# Reading edits to a nanobody designed against TsaB

The target is TsaB, the dimerization subunit of the tRNA threonylcarbamoyltransferase complex, from Candidatus Woesebacteria.

Target sequence: MKLYIDTSNSQNIKIILDEEVFETQSHKNSSQFLLSFIDESLKKKKKKIRDIKSIEVNVGPGSFTGLRVGVSVANILGYELNIPVNGVDIKTKKYLNIKYE

Starting nanobody, numbered sequentially along the chain: QVQLVESGGGLVQAGDSLRLSCAASGRTDSSAFMGWFRQALGKEREFVAVIPMGFSKTYYTDSVKGRFTISRDNAKNTVYLQMNSLKPEDTAVYYCARAERYSGRLSDMYGTADYWGQGTQVTVSS

Predicted starting complex, target first:
């Protein structure tokens, strides 16, 4: 399964699991909230975090605060699951940086 | 307020190629979806292709996979549909669409767009 993360809008969280979109508005844009939302969305598909085999994350342009949350979570998951993020093997290469605007 | 302007339609023969363009103006959200829909005479509007802005991910209806390619040029705020190996069944008015928000399967993204272009006619003769 591929996970897509887009937090480029500071009031909105969008994730895509294969071909299904999960989106919610959030006044609190935090890594804890994003991780909880990913977990809830996986449960709705009857999947587990270990079923994620790659991650793509929106690195910008967009809200600095929002992008930081999405990229941070993507890097953490890429490292813990030993999977590529935006085509980059996190354990053998530098972490992704956000594109500020 | 977003405005979408399509171009690139026309009359072609089966096997030909066309490239549709959709230029967006106004305020745009980088987390939106842009896509193409088509409506043949007497039929319901149907999904063709979608690209979530900010990702490399693209989705296509089965009948166009391998023949059509959706892409974007962020500098020009433009989305493209490259249509190769055109068939008479591809004859339709092609609409550009933009959705700011969506939840559900991308294949079910019918009629939920916030903004639509006026459409461009594509006619494929055999």

All structures here are computed, and so is every verdict on whether binding rises, falls or holds; nothing was measured.

## 1. Lys57Leu

The binder's Lys57, in CDR2, rests against target Tyr4. Does Lys57Leu make the starting design a weaker binder?

No, it is predicted to be much stronger, and it becomes the running best. Leucine reaches target Ile16 as well as Tyr4, and this greasy patch plausibly suits a nonpolar side chain. Contacts also shift elsewhere, with binder Ser30 gaining a hydrogen bond to target Asn58, so the benefit may not be purely local.

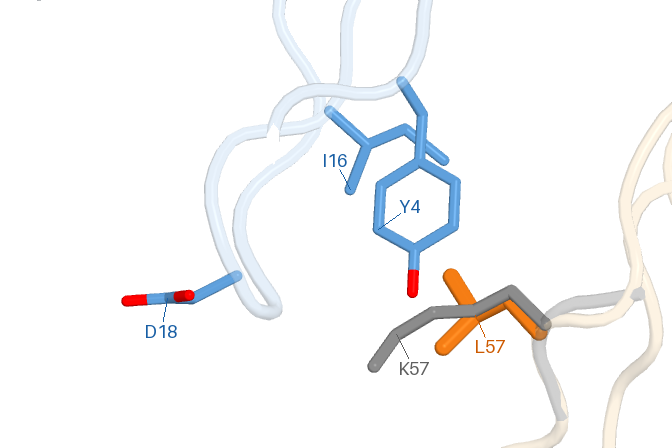
Lys57Leu beside target Tyr4, Ile16 and Asp18, with the old side chain gray, the new one orange and target residues blue. Only one of the repeated predictions is pictured each time, with dashes for its possible hydrogen bonds; the text follows the consensus of the predictions, so the two can differ.

## 2. Thr112Tyr

Thr112, in the binder's CDR3, has no lasting contact with the target. Would you expect Thr112Tyr to destabilise the complex?

Predicted stability stays about the same, and the edit is dropped. Tyrosine finds no steady partner either, which probably explains why.

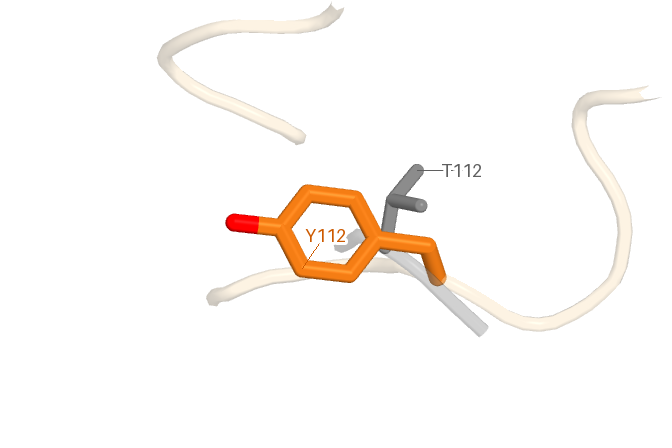
Thr112Tyr, with no target residue close enough to draw.

## 3. Arg101Val

The binder's Arg101, in CDR3, lies against target Glu23 and Gln25. Does Arg101Val leave binding intact?

No, predicted binding falls sharply. Valine still touches Glu23 but loses Gln25. A long, positive side chain probably suits this polar, acidic spot better than a short, greasy one.

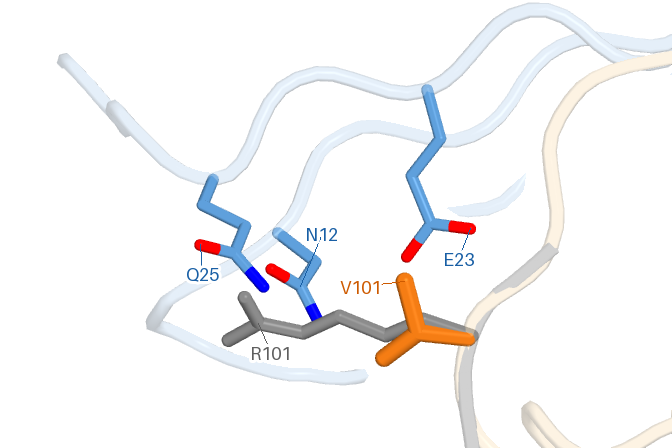
Arg101Val near target Asn12, Glu23 and Gln25.

## 4. Ser56Ala

The binder's Ser56, in CDR2, hydrogen-bonds to target Glu56 through both backbone and side chain. Does Ser56Ala improve or worsen binding?

It greatly worsens predicted binding. Alanine only grazes the glutamate, and even the backbone bond disappears. The serine hydroxyl likely helps anchor this part of the loop.

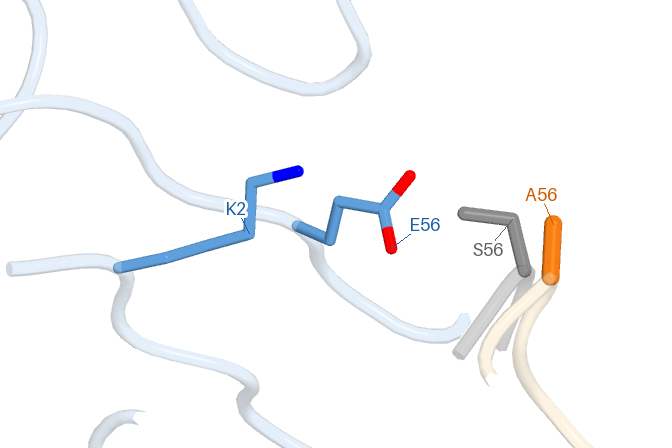
Ser56Ala near target Lys2 and Glu56.

## 5. Ser30Asn

In CDR1, the binder's Ser30 hydrogen-bonds to target Asn58 and the backbone of target Pro61. What is your estimate for Ser30Asn: improved, impaired or maintained binding?

Binding is predicted to be impaired. Asparagine makes neither bond, and binder Phe55 slips off target Val57 and Asn58. Being polar is apparently not enough where the geometry suits a small hydroxyl group.

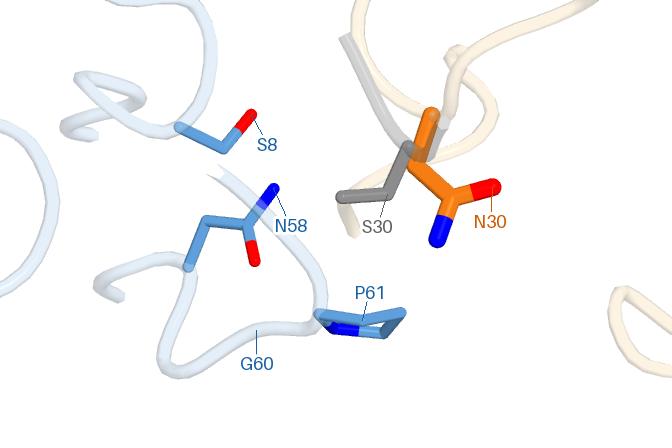
Ser30Asn among target Ser8, Asn58, Gly60 and Pro61.

## 6. Ser56Tyr, Tyr59Leu and Tyr102Gln

Binder Ser56 bonds to target Glu56, and binder Tyr59 leans on target Glu19. The binder's Tyr102 covers target Val21 while its backbone bonds to target Glu23. Do Ser56Tyr, Tyr59Leu and Tyr102Gln together make a weaker binder?

Yes, a far weaker one in the prediction. Leu59 and Gln102 keep their predecessors' contacts, but Tyr56 loses the bonds to Glu56. That echoes Ser56Ala and suggests the ring places its hydroxyl too far out, although the combined trial cannot assign blame.

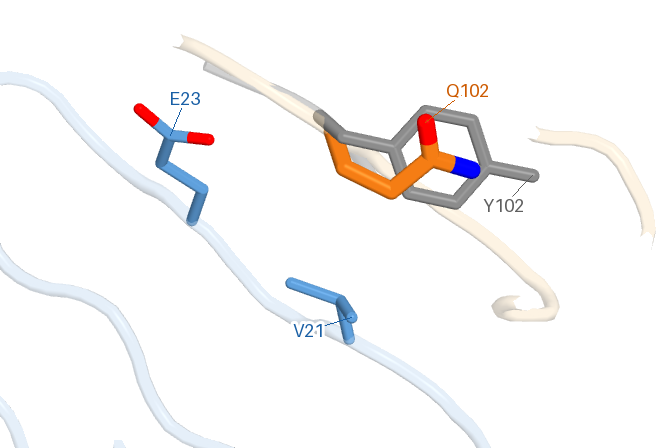
Tyr102Gln beside target Val21 and Glu23.

## 7. Ser31Gly

The binder's Ser31, in CDR1, bonds through its backbone to target Lys14. Would Ser31Gly destabilise the complex?

Yes, the complex is predicted to be less stable. Glycine keeps that bond, but binder Ser30 loses its bond to target Pro61, and binder Phe55 leaves target Val57 and Asn58. Added flexibility may unsettle the loop and its neighbours.

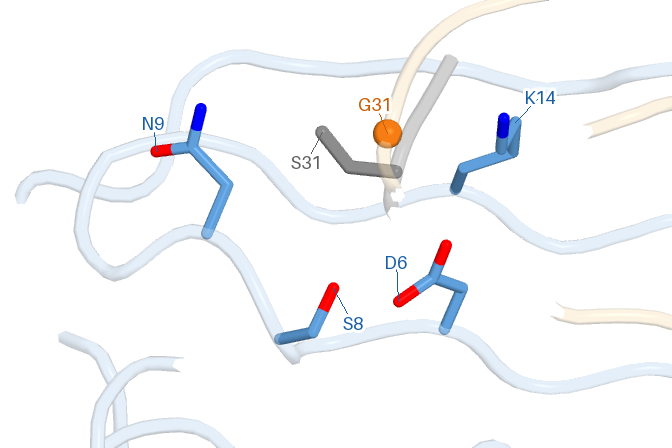
Ser31Gly near target Asp6, Ser8, Asn9 and Lys14.

## 8. Thr28Ile

Thr28, in the binder's CDR1, makes no consistent contact with the target. Does binding survive Thr28Ile?

Yes, predicted binding is essentially untouched, and the running best stands. Isoleucine also stays clear of the target, so its greasier surface seems to have nothing to cover.

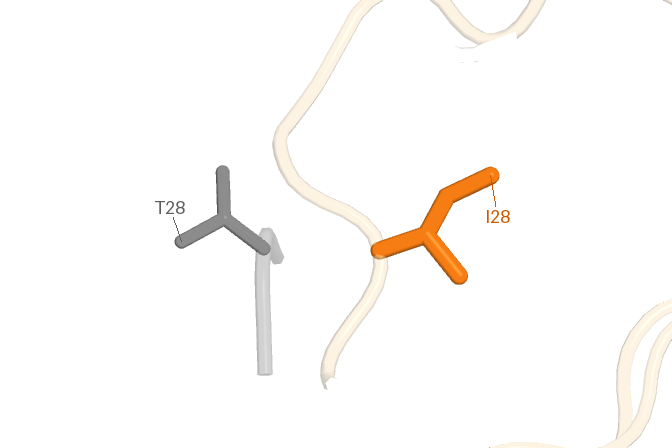
Thr28Ile, with no target residue near enough to show.

## 9. Gly54Ala, Ser56Thr and Thr112Tyr

Binder Gly54 only brushes target Glu56 and Asn58, binder Ser56 bonds to that glutamate, and binder Thr112 has no steady partner. Can you tell whether Gly54Ala, Ser56Thr and Thr112Tyr together improve or worsen binding?

They improve predicted binding, and all three enter the running best. Ala54 settles against Asn58, while Thr56 preserves serine's hydrogen bonds and adds packing against Glu56. Tyr112 remains out of contact and was neutral alone. The added methyl groups at 54 and 56 are therefore the likelier cause, though their shares cannot be separated.

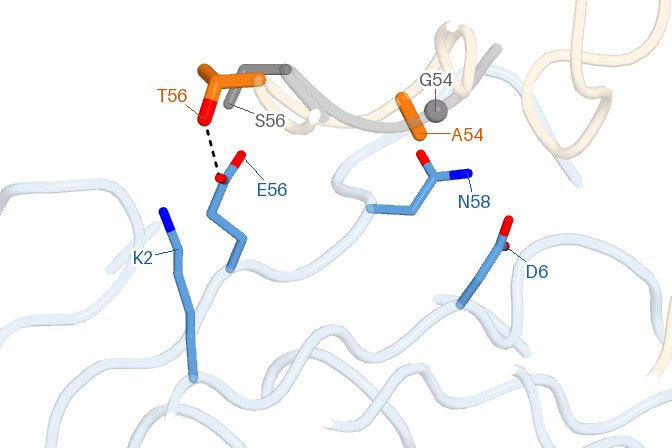
Ser56Thr and Gly54Ala near target Lys2, Asp6, Glu56 and Asn58.

## 10. Phe55Leu, Tyr59Arg and Glu100Tyr

The binder's Phe55 spreads across target Tyr4, Ile5, Asp6, Ile16, Glu56, Val57 and Asn58. Binder Tyr59 rests on target Glu19, and binder Glu100 skims target Lys14. Would you estimate that Phe55Leu, Tyr59Arg and Glu100Tyr improve, impair or maintain binding?

They are predicted to impair it severely. Arg59 gains a salt bridge to Glu19, and Tyr100 hydrogen-bonds to target Asn9 and Lys14, but Leu55 retains only Tyr4, Glu56 and Asn58. Losing the broad aromatic ring may outweigh the new polar bonds, though no edit here is tested alone.

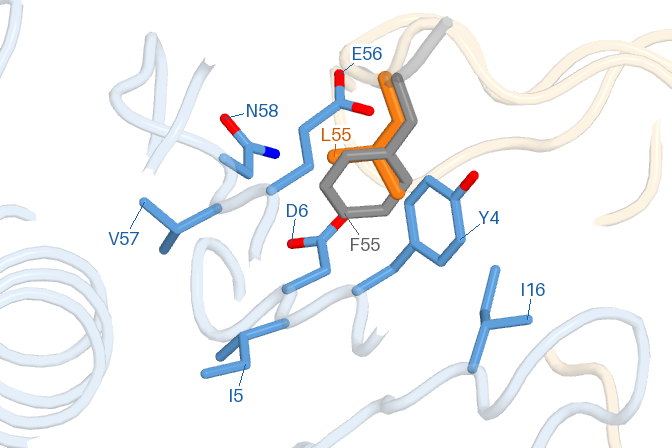
Phe55Leu against target Tyr4, Ile5, Asp6, Ile16, Glu56, Val57 and Asn58.

## 11. Ala54Glu, Phe55Leu and Leu106His

Binder Ala54 touches target Asn58, next to Phe55's wide footprint. In CDR3, binder Leu106 pairs backbones with target Glu19 and lies against it and target Val21. Do Ala54Glu, Phe55Leu and Leu106His weaken the binder?

Yes, predicted binding is far weaker. The modelling yields no reliable placement of the binder, so new contacts cannot be read. Phe55Leu is again a suspect, but a charge at 54 or a polar ring at 106 could also contribute.

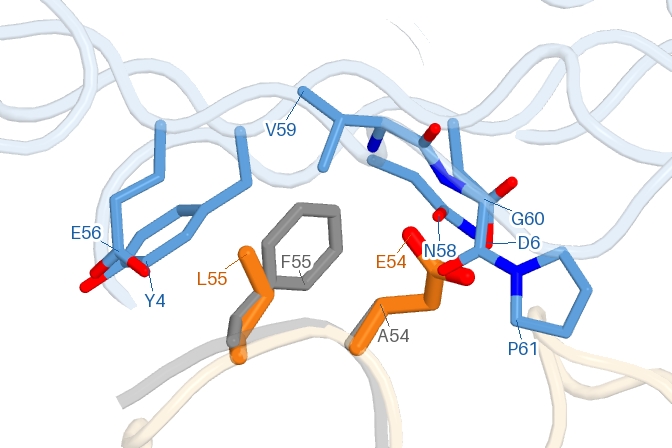
Phe55Leu and Ala54Glu laid onto the earlier design's pose, near target Tyr4, Asp6, Glu56 and Asn58.

## 12. Asp29Glu

The binder's Asp29, in CDR1, now makes only glancing contact with target Asn9. Would you expect Asp29Glu to destabilise the complex?

No, computed stability hardly moves, and the edit is set aside. Glutamate keeps the same charge and the same faint contact, so its extra length apparently adds little.

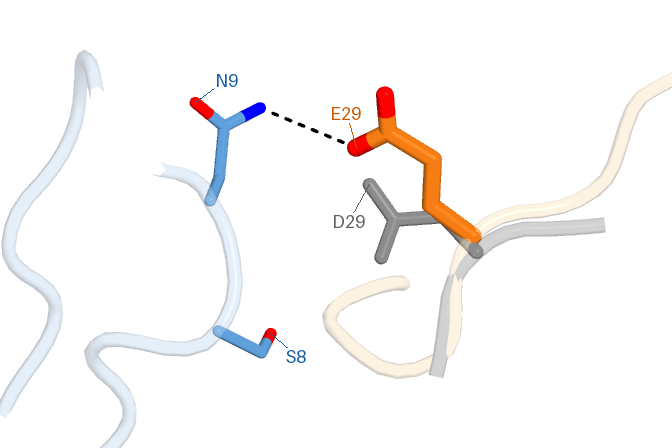
Asp29Glu near target Ser8 and Asn9.

## 13. Tyr110Glu

Tyr110, in the binder's CDR3, has no stable contact with the target. Does Tyr110Glu leave binding intact?

Yes, and it improves predicted binding, so it joins the running best. Glutamate has no steady target partner either, and a few CDR3 contacts are lost elsewhere. The contacts do not explain this gain.

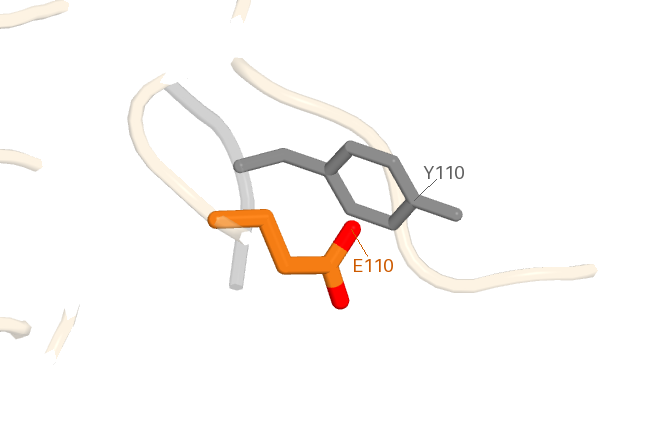
Tyr110Glu, with no target residue within drawing distance.

## 14. Ser103Arg

The binder's Ser103, in CDR3, lightly brushes target Val21, Phe22 and Glu23. Can you tell whether Ser103Arg improves or worsens binding to the target?

Neither; the prediction is neutral, and serine stays. Arginine lies against Glu23 without forming a salt bridge, which suggests that nearby opposite charges need not pay off.

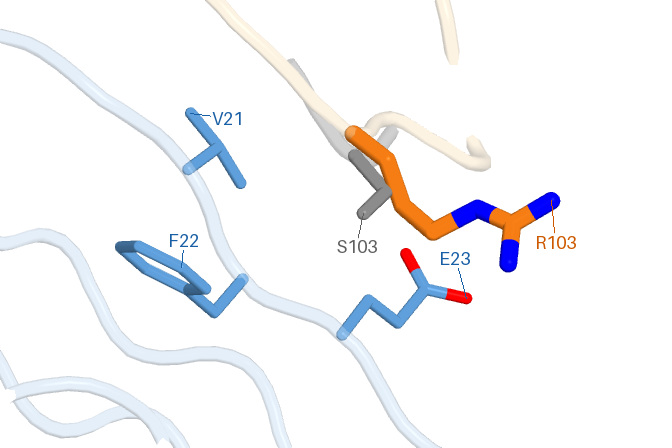
Ser103Arg beside target Val21, Phe22 and Glu23.

## 15. Pro52Ala

Pro52, in the binder's CDR2, just reaches target Ile16. Is Pro52Ala likely to improve, impair or maintain binding?

It is predicted to maintain binding and is not adopted. Alanine loses the Ile16 contact, which was probably too slight to matter.

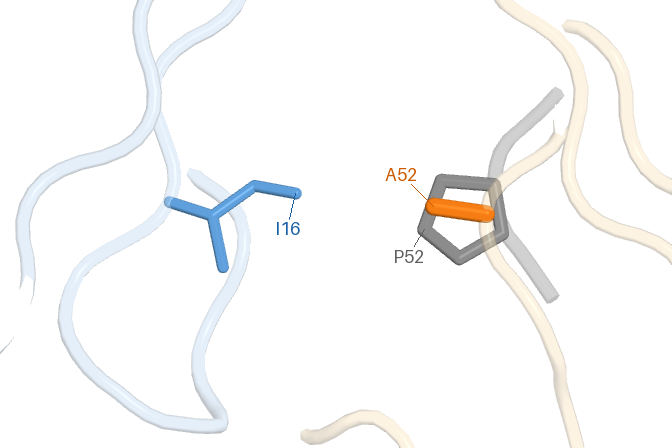
Pro52Ala near target Ile16.

## 16. Pro52Ala, Ser103Arg and Ala113Val

Binder Pro52 grazes target Ile16, binder Ser103 skims target Val21 to Glu23, and binder Ala113 has no regular partner. Do Pro52Ala, Ser103Arg and Ala113Val together give a weaker binder?

No, just an equivalent one by prediction, so the running best is unchanged. Ala52 and Val113 make no steady contact, and Arg103 only brushes Val21. All three positions seem peripheral.

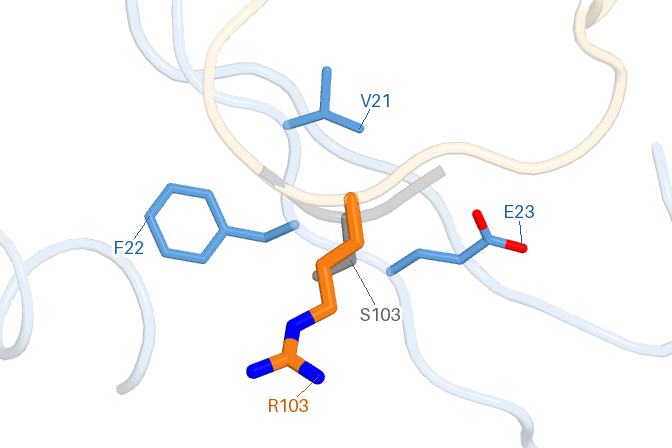
Ser103Arg near target Val21, Phe22 and Glu23.

## 17. Leu57Lys

The binder's Leu57 sits against target Tyr4 and Ile16. Would Leu57Lys, which restores the starting residue, destabilise the complex?

No, predicted stability is about the same, and leucine is retained. Lysine gives up Ile16 but keeps Tyr4, hydrogen-bonds to the backbone of target Asp18 and forms a salt bridge with target Glu19. These bonds, absent in the starting design, may compensate. Leucine's early advantage thus appears to depend on the surrounding sequence.

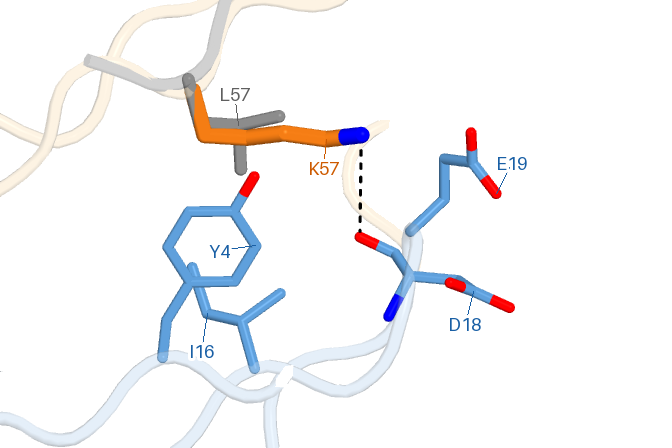
Leu57Lys among target Tyr4, Ile16, Asp18 and Glu19.

## What this target wants

The best design overall comes from trial 13 and carries Gly54Ala, Ser56Thr, Lys57Leu, Tyr110Glu and Thr112Tyr. It is predicted to bind much better than the start, with moderate confidence in its modelled interface.

Final nanobody: QVQLVESGGGLVQAGDSLRLSCAASGRTDSSAFMGWFRQALGKEREFVAVIPMAFTLTYYTDSVKGRFTISRDNAKNTVYLQMNSLKPEDTAVYYCARAERYSGRLSDMEGYADYWGQGTQVTVSS

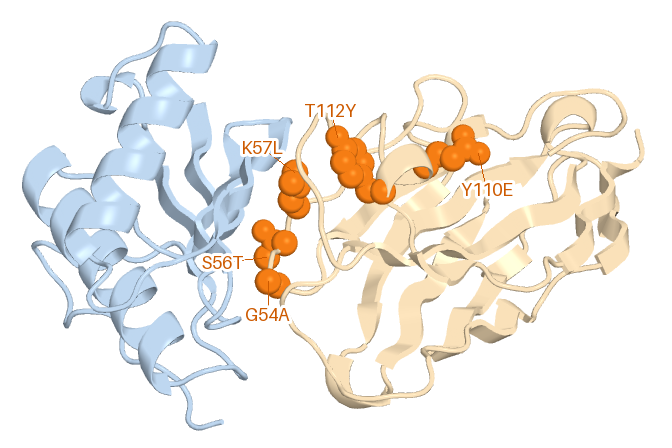
The final complex, with the target pale blue, the binder pale orange and side chains that differ from the start as orange spheres.

In the binder's CDR2, the predictions favor a short hydroxyl side chain at 56 for target Glu56. They also appear to favor phenylalanine at 55, spanning the target strands around Tyr4, Ile16 and Asn58, with alanine beside it at 54, although neither position was edited alone. Leucine at 57 suits target Tyr4 and Ile16, while lysine does as well in the final setting.

In CDR1, they favor serine at 30, bonding to target Ser8, Asn58 and Pro61, and serine over glycine at 31. In CDR3, they favor arginine at 101, which ends up in a salt bridge with target Glu23, and glutamate at 110, for reasons unexplained. The backbones of binder Tyr102, Gly104 and Leu106 bond along target Glu19 to Glu23, an arrangement likely worth preserving.

The predictions argue against removing the hydroxyl at binder position 56, lengthening Ser30 to asparagine or putting a short, greasy residue at 101. More tentatively, they disfavor shrinking Phe55 or placing a bulky ring at 56. The substitutions tried at binder positions 28, 29, 52, 103, 112 and 113 offer little predicted benefit or harm.